Student: At the centre of this site is an arginine on one of the target's strands, a long side chain with a positive charge. What can a binder do with it? The target is a DUF7489 domain-containing protein from Catenulispora, possibly just one domain of it, and the binder is a nanobody.
Target sequence: MFSLRRSHRNEAWEGMVVDKKRGMTDGSSMYFYLKVRVSDGSTKRVRVHRDLWKTLEDGDTVVKAAGAEPVKK
Starting nanobody: EVQLVESGGGLVQPGGSLRLSCAASGGTFSNSLVGWFRQAPGKEREFVAAIFTGSGTTAYADSVKGRFTISADNSKNTAYLQMNSLKPEDTAVYYCAKLRAKGKDDWGQGTLVTVSS

The two are predicted to dock like this:
């Protein structure tokens, strides 16, 4: 069974959105994630709240400070 | 495909400064992730600094924070890396890159920075 890990609360990063996905658990809950290309050129998959996910397009910048939720820049 | 040309490398004493430039042609830096990376002999290429030219957000490797500053001038289609307080461990070939959301990244040829007494 594959499961997505949420970003660790204390992580900090900045990245460019390269893809958006949404899905359902087998229990009908929706979840939203981004694939982001972070500043060092690597890619990470991050789970985000629906409100943020809806505002983003490919190429947009997202920033996460340690201890905070990601925000669109 | 964008062509990237780095310049500004050279030999400098420890504690000195250099400014690297990365000029783009055949494309633009607008709304892009532009980065500087470096590779010392026998080591893997490592991240140095990046700028998201649309938002102006910057990021730095811990080893260069407070000493290096990345900037971009979109009207000149050029990115810069100001390197201050240089140390021997900063010796490397420095590469400019335009990193893409989709497709292949663009890389320059590199410019050599040597920090030595």
């Amino acid at each position: 069974m594959f499961s997505l890990r949420r970003s660790h609360r204390n992580e900090a990063w900045e990245g460019m959105v390269v893809d958006k996905k949404r899905g359902m658990t087998d229990g009908s809950s929706m979840y939203f994630y981004l694939k982001v290309r972070v500043s060092d050129g690597s890619t990470k998959r991050v789970r985000v709240h629906r409100d943020l996910w809806k505002t983003l397009e490919d190429g947009d910048t997202v920033v996460k400070a340690a201890g905070a939720e990601p925000v669109k820049k | 495909e964008v062509q990237l040309v780095e310049s500004g490398g050279g030999l400098v004493q420890p504690g000195g400064s250099l400014r690297l430039s990365c000029a783009a042609s055949g494309g633009t830096f607008s709304n892009s992730l532009v980065g500087w990376f470096r590779q010392a002999p026998g080591k893997e290429r490592e991240f140095v600094a990046a700028i998201f030219t649309g938002s102006g957000t910057t990021a730095y490797a811990d080893s260069v924070k407070g000493r290096f500053t990345i900037s971009a001038d979109n009207s000149k289609n050029t990115a810069y890396l100001q390197m201050n307080s240089l140390k021997p461990e900063d010796t490397a070939v420095y590469y400019c890159a335009k990193l893409r959301a989709k497709g292949k990244d663009d890389w320059g040829q590199g410019t050599l920075v040597t920090v030595s007494s």

Tutor: That residue is Arg37 of the target, counting straight along each chain, not by an antibody scheme. In the starting model, the binder's Asp105 forms a salt bridge with it, Leu99 packs against it, and Arg100 hydrogen-bonds to it through its backbone. Nearby, the binder's Phe52 covers target residues Glu14, Gly15, Met16, Ser39 and Thr61. All of this is computed, not measured: a model predicts each complex and judges how binding changes. Each candidate is compared with the best design so far and takes its place only if predicted to do better.

Student: Start with Phe52, in CDR2. Where does the candidate with phenylalanine 52 to threonine land?

Tutor: Far below the starting design, by prediction. Phe52 touches five target residues, whereas the model finds no dependable placement for the threonine version. Probably threonine is too small to cover the same surface.

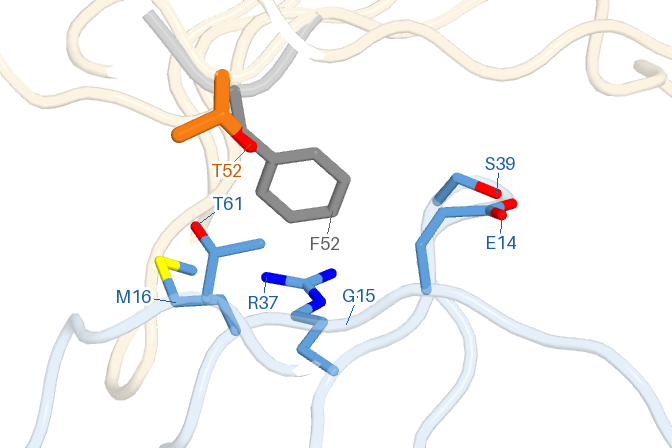
Phenylalanine 52 to threonine, laid onto the earlier design's pose, with the old side chain gray, the new one orange, and target residues Glu14, Gly15, Met16, Arg37, Ser39 and Thr61 blue. Throughout, dashed lines are the polar contacts of just the one model drawn; the discussion ignores those that don't recur across predictions.

Student: Next is alanine 50 to aspartate, also in CDR2. Is predicted binding increased, decreased or unchanged?

Tutor: Decreased, and by a wide margin. Ala50 rests against the target's Ser39; with aspartate, the predicted complex is no longer reliable. A likely reason is that a negative charge suits this spot poorly where a small nonpolar side chain fits.

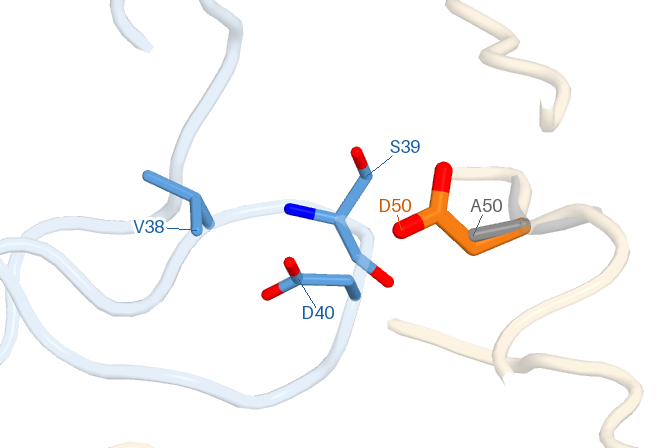
Alanine 50 to aspartate, laid onto the earlier design's pose, near target residues Val38, Ser39 and Asp40.

Student: Back to position 52, with phenylalanine to methionine. Does this candidate gain or lose affinity?

Tutor: It is predicted to lose a great deal. Methionine is nonpolar and fairly large, yet the model cannot settle on a binding arrangement that keeps Phe52's contacts. Perhaps the flat aromatic ring matters here, not just greasiness.

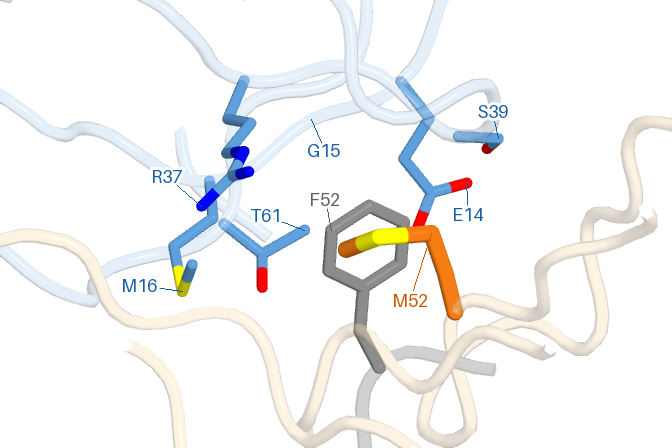
Phenylalanine 52 to methionine, near target residues Glu14, Gly15, Met16, Arg37, Ser39 and Thr61.

Student: Now CDR3, beside the arginine: leucine 99 to valine. Harmful or helpful?

Tutor: Helpful, apparently; predicted binding is better, and this becomes the best design so far. Val99 still packs against the target's Arg37, as Leu99 did. Elsewhere, the binder's Leu33 now reaches Arg37 too, while Ala101 gives up its contact with Met16. The shorter side chain may leave room for Leu33, though that is an inference.

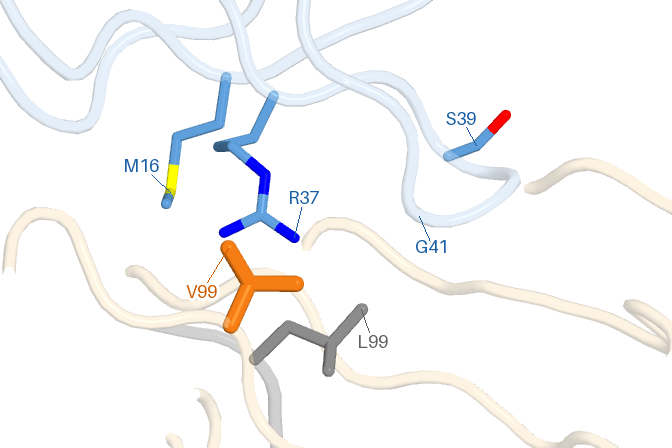
Leucine 99 to valine, near target residues Met16, Arg37, Ser39 and Gly41.

Student: With valine 99 in place, take phenylalanine 52 to tyrosine. Might it be expected to bind more poorly?

Tutor: Yes, much more poorly, according to the model. Tyrosine keeps the ring, but the confident interface around Glu14, Met16 and Thr61 is gone all the same. The added hydroxyl is the only difference, so this spot may not tolerate the extra polar group. A ring alone is evidently not enough.

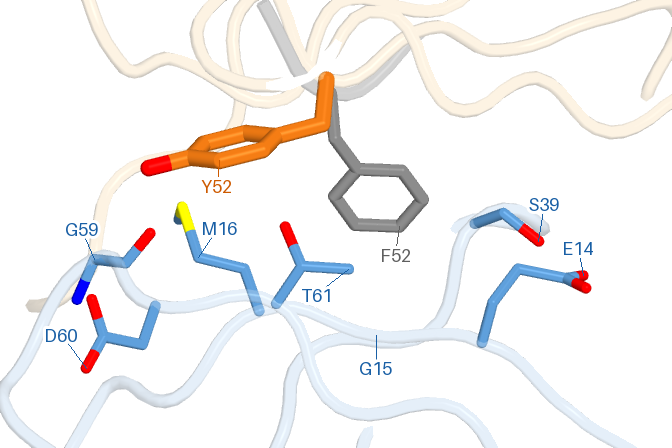
Phenylalanine 52 to tyrosine, laid onto the earlier design's pose, near target residues Glu14, Gly15, Met16, Ser39, Gly59, Asp60 and Thr61.

Student: Leucine 33 to tyrosine, in CDR1: where does that land?

Tutor: Far below the best design so far, the model predicts. Leu33 packs against Met16, Arg37 and Ser39 of the target, and no trustworthy pose preserves those contacts with tyrosine. The new side chain is bulkier and more polar, which may be too much for the space.

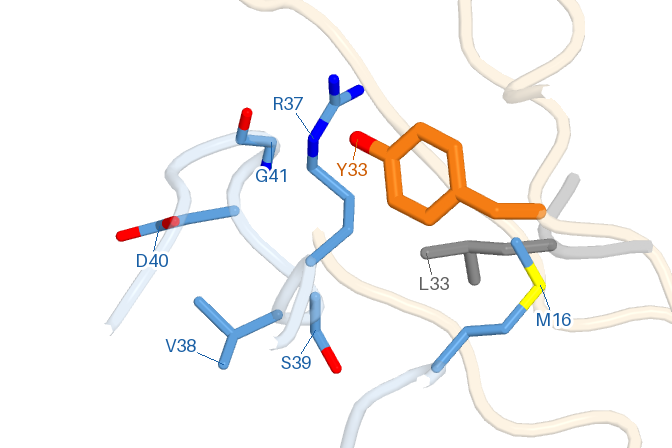
Leucine 33 to tyrosine, near target residues Met16, Arg37, Val38, Ser39, Asp40 and Gly41.

Student: And phenylalanine 52 to proline? Increased, decreased or unchanged?

Tutor: Decreased, again heavily, in the prediction. The broad contact Phe52 makes from Glu14 to Thr61 has no reliable counterpart. Proline is smaller and has no aromatic ring, so it probably cannot fill the same place.

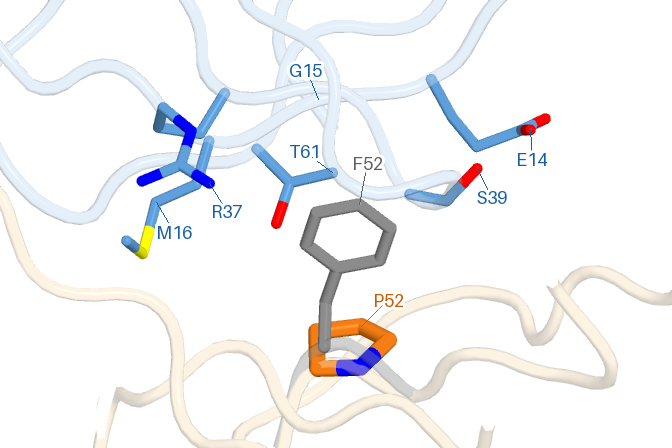
Phenylalanine 52 to proline, laid onto the earlier design's pose, near target residues Glu14, Gly15, Met16, Arg37, Ser39 and Thr61.

Student: Serine 55 is also in CDR2. Does changing it to tyrosine gain or lose affinity?

Tutor: A large loss is predicted. Ser55 hydrogen-bonds to the target's Thr61 and packs against it; the tyrosine version yields no convincing complex. Tyrosine also carries a hydroxyl, so size is the likelier problem.

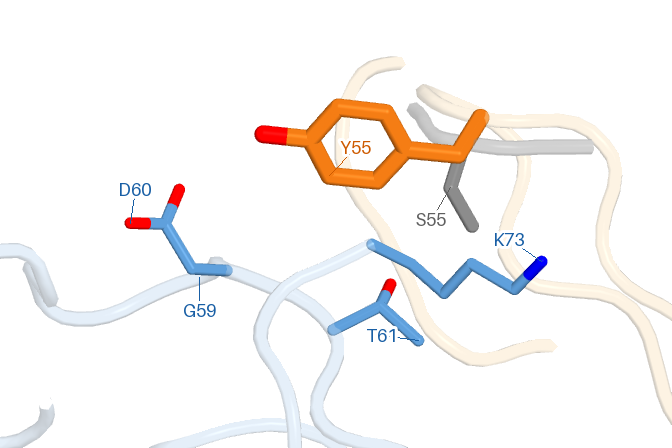
Serine 55 to tyrosine, laid onto the earlier design's pose, near target residues Gly59, Asp60, Thr61 and Lys73.

Student: Valine 99 to glutamine puts a polar side chain beside Arg37. Harmful or helpful?

Tutor: Harmful, apparently, and severely so in the model, even though the local contacts look richer. Gln99 still packs against Arg37, hydrogen-bonds to it, and bonds through its side chain to the backbone of Ser39. Elsewhere, Ser55 loses its hydrogen bond to Thr61 but touches Lys73, and Ala59 leaves Glu14. Those losses may contribute, but the contacts don't fully explain so large a drop.

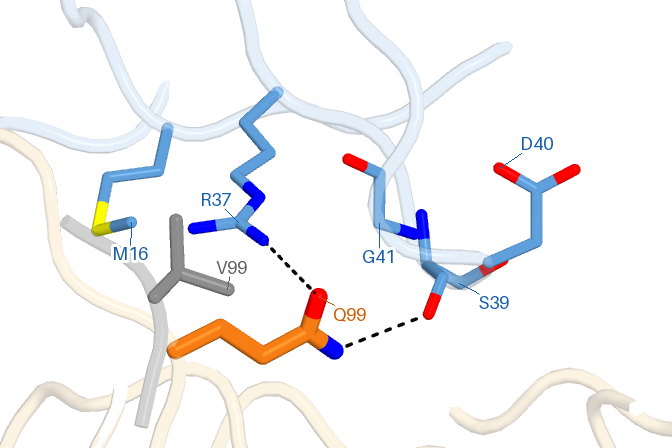
Valine 99 to glutamine, near target residues Met16, Arg37, Ser39, Asp40 and Gly41.

Student: Valine 99 stays, then. Might alanine 101 to glycine, in CDR3, be expected to bind more poorly?

Tutor: Yes, far more poorly, by prediction. Ala101 packs against the target's Val18. Glycine has no side chain to do that, and the modelled interface becomes unreliable. Losing one small contact seems a modest cause for such a fall; glycine's added flexibility may also matter.

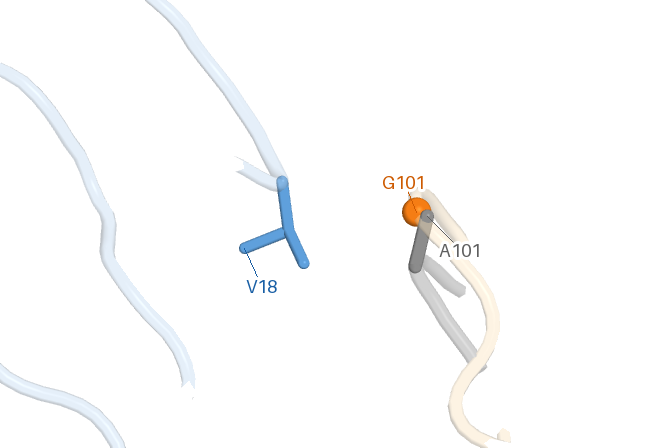
Alanine 101 to glycine, near target residue Val18.

Student: Go the other way, alanine 101 to tyrosine. Where does it land?

Tutor: Well below the best design so far, in the model's estimate. The contact with Val18 is not recovered in any dependable pose. Tyrosine is far larger than alanine, so crowding is a reasonable guess.

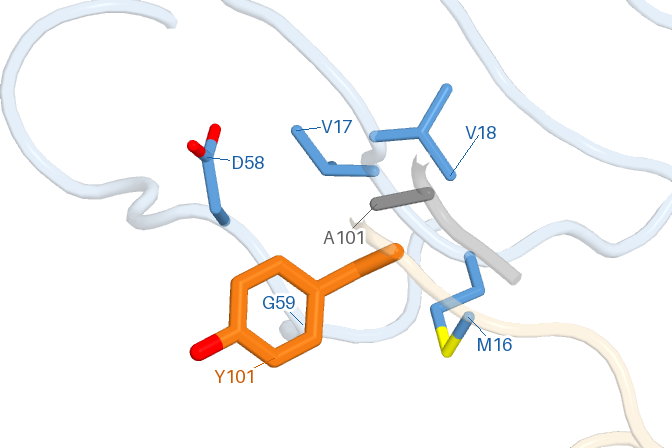
Alanine 101 to tyrosine, near target residues Met16, Val17, Val18, Asp58 and Gly59.

Student: Threonine 57 to leucine, in CDR2: increased, decreased or unchanged?

Tutor: Increased, the model predicts, so the best design so far now carries Leu57 as well as Val99. Thr57 packs against Glu14 alone; Leu57 keeps that contact and adds Thr61. The larger nonpolar side chain probably covers more of the target.

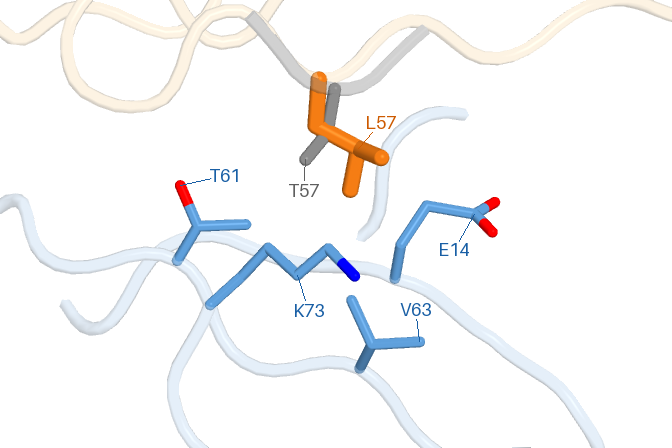
Threonine 57 to leucine, near target residues Glu14, Thr61, Val63 and Lys73.

Student: What about the salt bridge to Arg37? Does aspartate 105 to alanine gain or lose affinity?

Tutor: It loses a great deal, by prediction. Asp105 pairs its negative charge with the positive charge of Arg37. Alanine has no charge to offer, which probably explains why the model no longer places the binder with confidence.

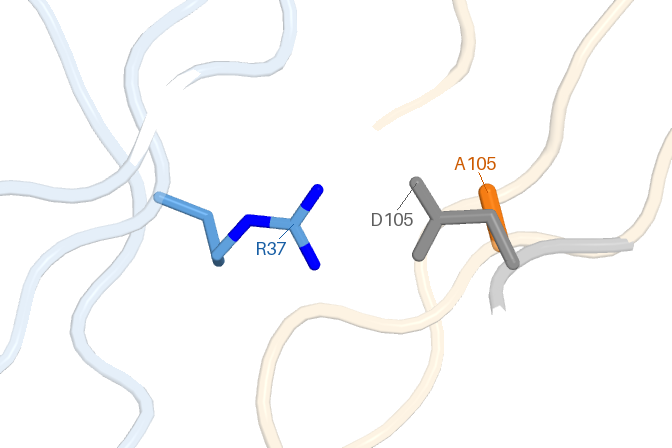
Aspartate 105 to alanine, laid onto the earlier design's pose, near target residue Arg37.

Student: Return to serine 55, this time to leucine. Harmful or helpful?

Tutor: Harmful, apparently, with a large predicted drop. Ser55's hydrogen bond to Thr61 is something leucine's side chain cannot make, and no solid pose emerges. Like tyrosine, leucine is also much bulkier than serine, so size may count against both.

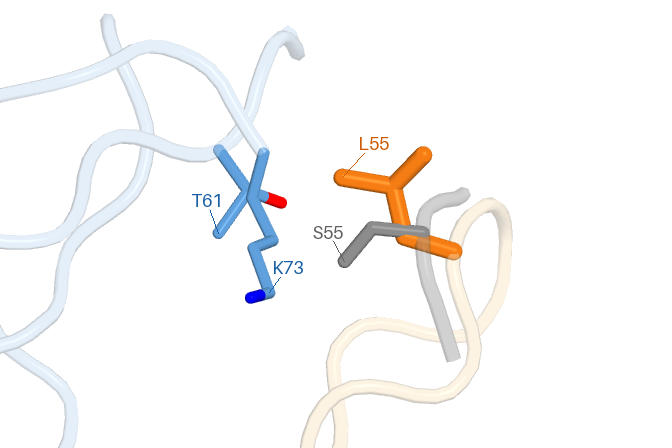
Serine 55 to leucine, laid onto the earlier design's pose, near target residues Thr61 and Lys73.

Student: Might aspartate 105 to histidine be expected to bind more poorly?

Tutor: Yes, much more poorly in the model. Histidine is polar but lacks aspartate's negative charge, so it cannot replace the salt bridge to Arg37. As with alanine, the predicted interface falls apart.

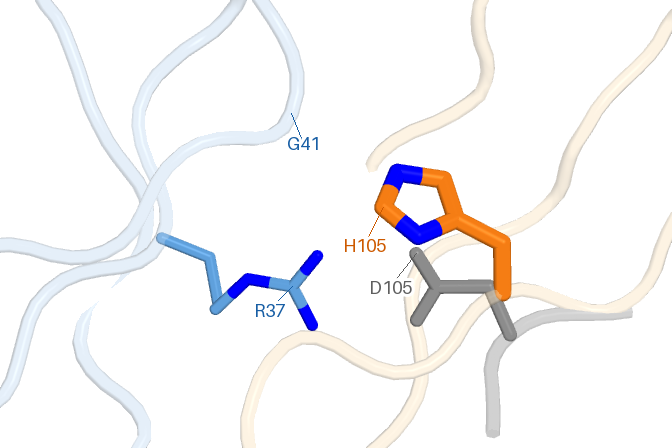
Aspartate 105 to histidine, laid onto the earlier design's pose, near target residues Arg37 and Gly41.

Student: Arginine 100 to aspartate reverses a charge in CDR3. Where does that candidate land?

Tutor: Above the best design so far, by prediction, and it takes over that place. Arg100's backbone hydrogen bond to Arg37 disappears, and Asp100 makes only slight contact with Met16 and Val18. Ala101 moves from Val18 to Asp58. These contacts don't account for the gain; perhaps a negative charge simply suits the neighbourhood of Arg37 better than a positive one.

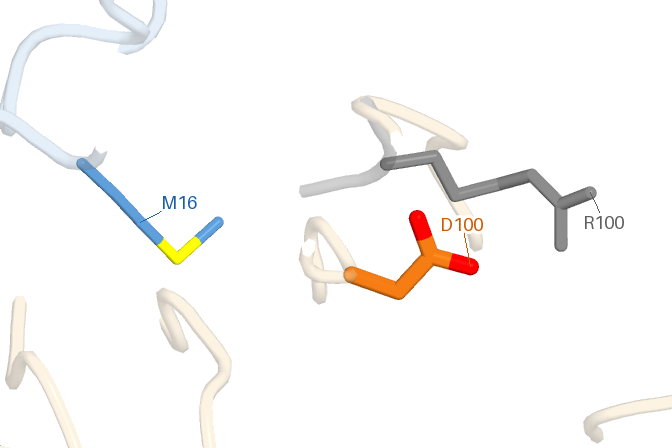
Arginine 100 to aspartate, with the old binder laid onto the new pose, near target residue Met16.

Student: So which design finishes on top, and what does it look like?

Tutor: The one carrying Val99, Leu57 and Asp100 together. It is predicted to bind far better than the starting nanobody, with a confident modelled interface, though whether it really binds is unknown.
Final nanobody: EVQLVESGGGLVQPGGSLRLSCAASGGTFSNSLVGWFRQAPGKEREFVAAIFTGSGLTAYADSVKGRFTISADNSKNTAYLQMNSLKPEDTAVYYCAKVDAKGKDDWGQGTLVTVSS

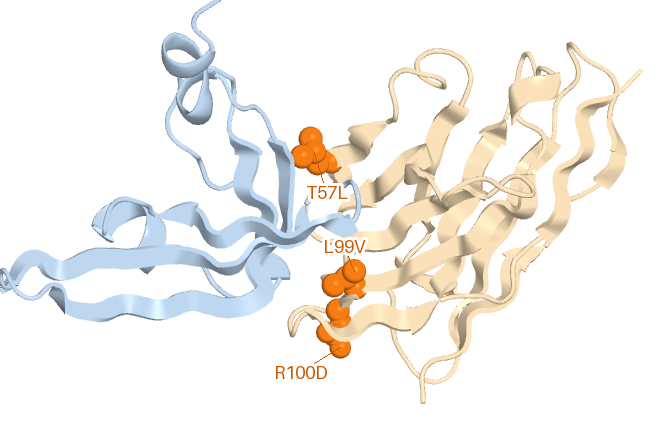
The whole final complex, with the target pale blue, the binder pale orange, and the side chains that differ from the start shown as orange spheres.

Student: What, then, does this target want from a binder?

Tutor: The predictions favor a negative charge facing Arg37: keep Asp105, since neither alanine nor histidine substitutes for it. They favor phenylalanine at 52, spread over Glu14, Gly15, Met16, Ser39 and Thr61; threonine, methionine, tyrosine and proline all fare far worse. Position 99 favors a compact nonpolar side chain, valine over leucine, and disfavors glutamine despite its hydrogen bonds. Leucine at 57 is preferred to threonine, against Glu14.

Small residues suit the tight places: serine at 55, by Thr61, and alanine at 50, by Ser39, where aspartate is the only alternative tried. Alanine at 101 beats both glycine and tyrosine, though those comparisons precede Asp100, which shifts its contact to Asp58. Leucine at 33 is favored over tyrosine. Aspartate at 100 is favored over arginine, for reasons the contacts leave open. What to avoid is bulk at 55 and 101, lost charge at 105, and any assumption that an extra hydrogen bond must help.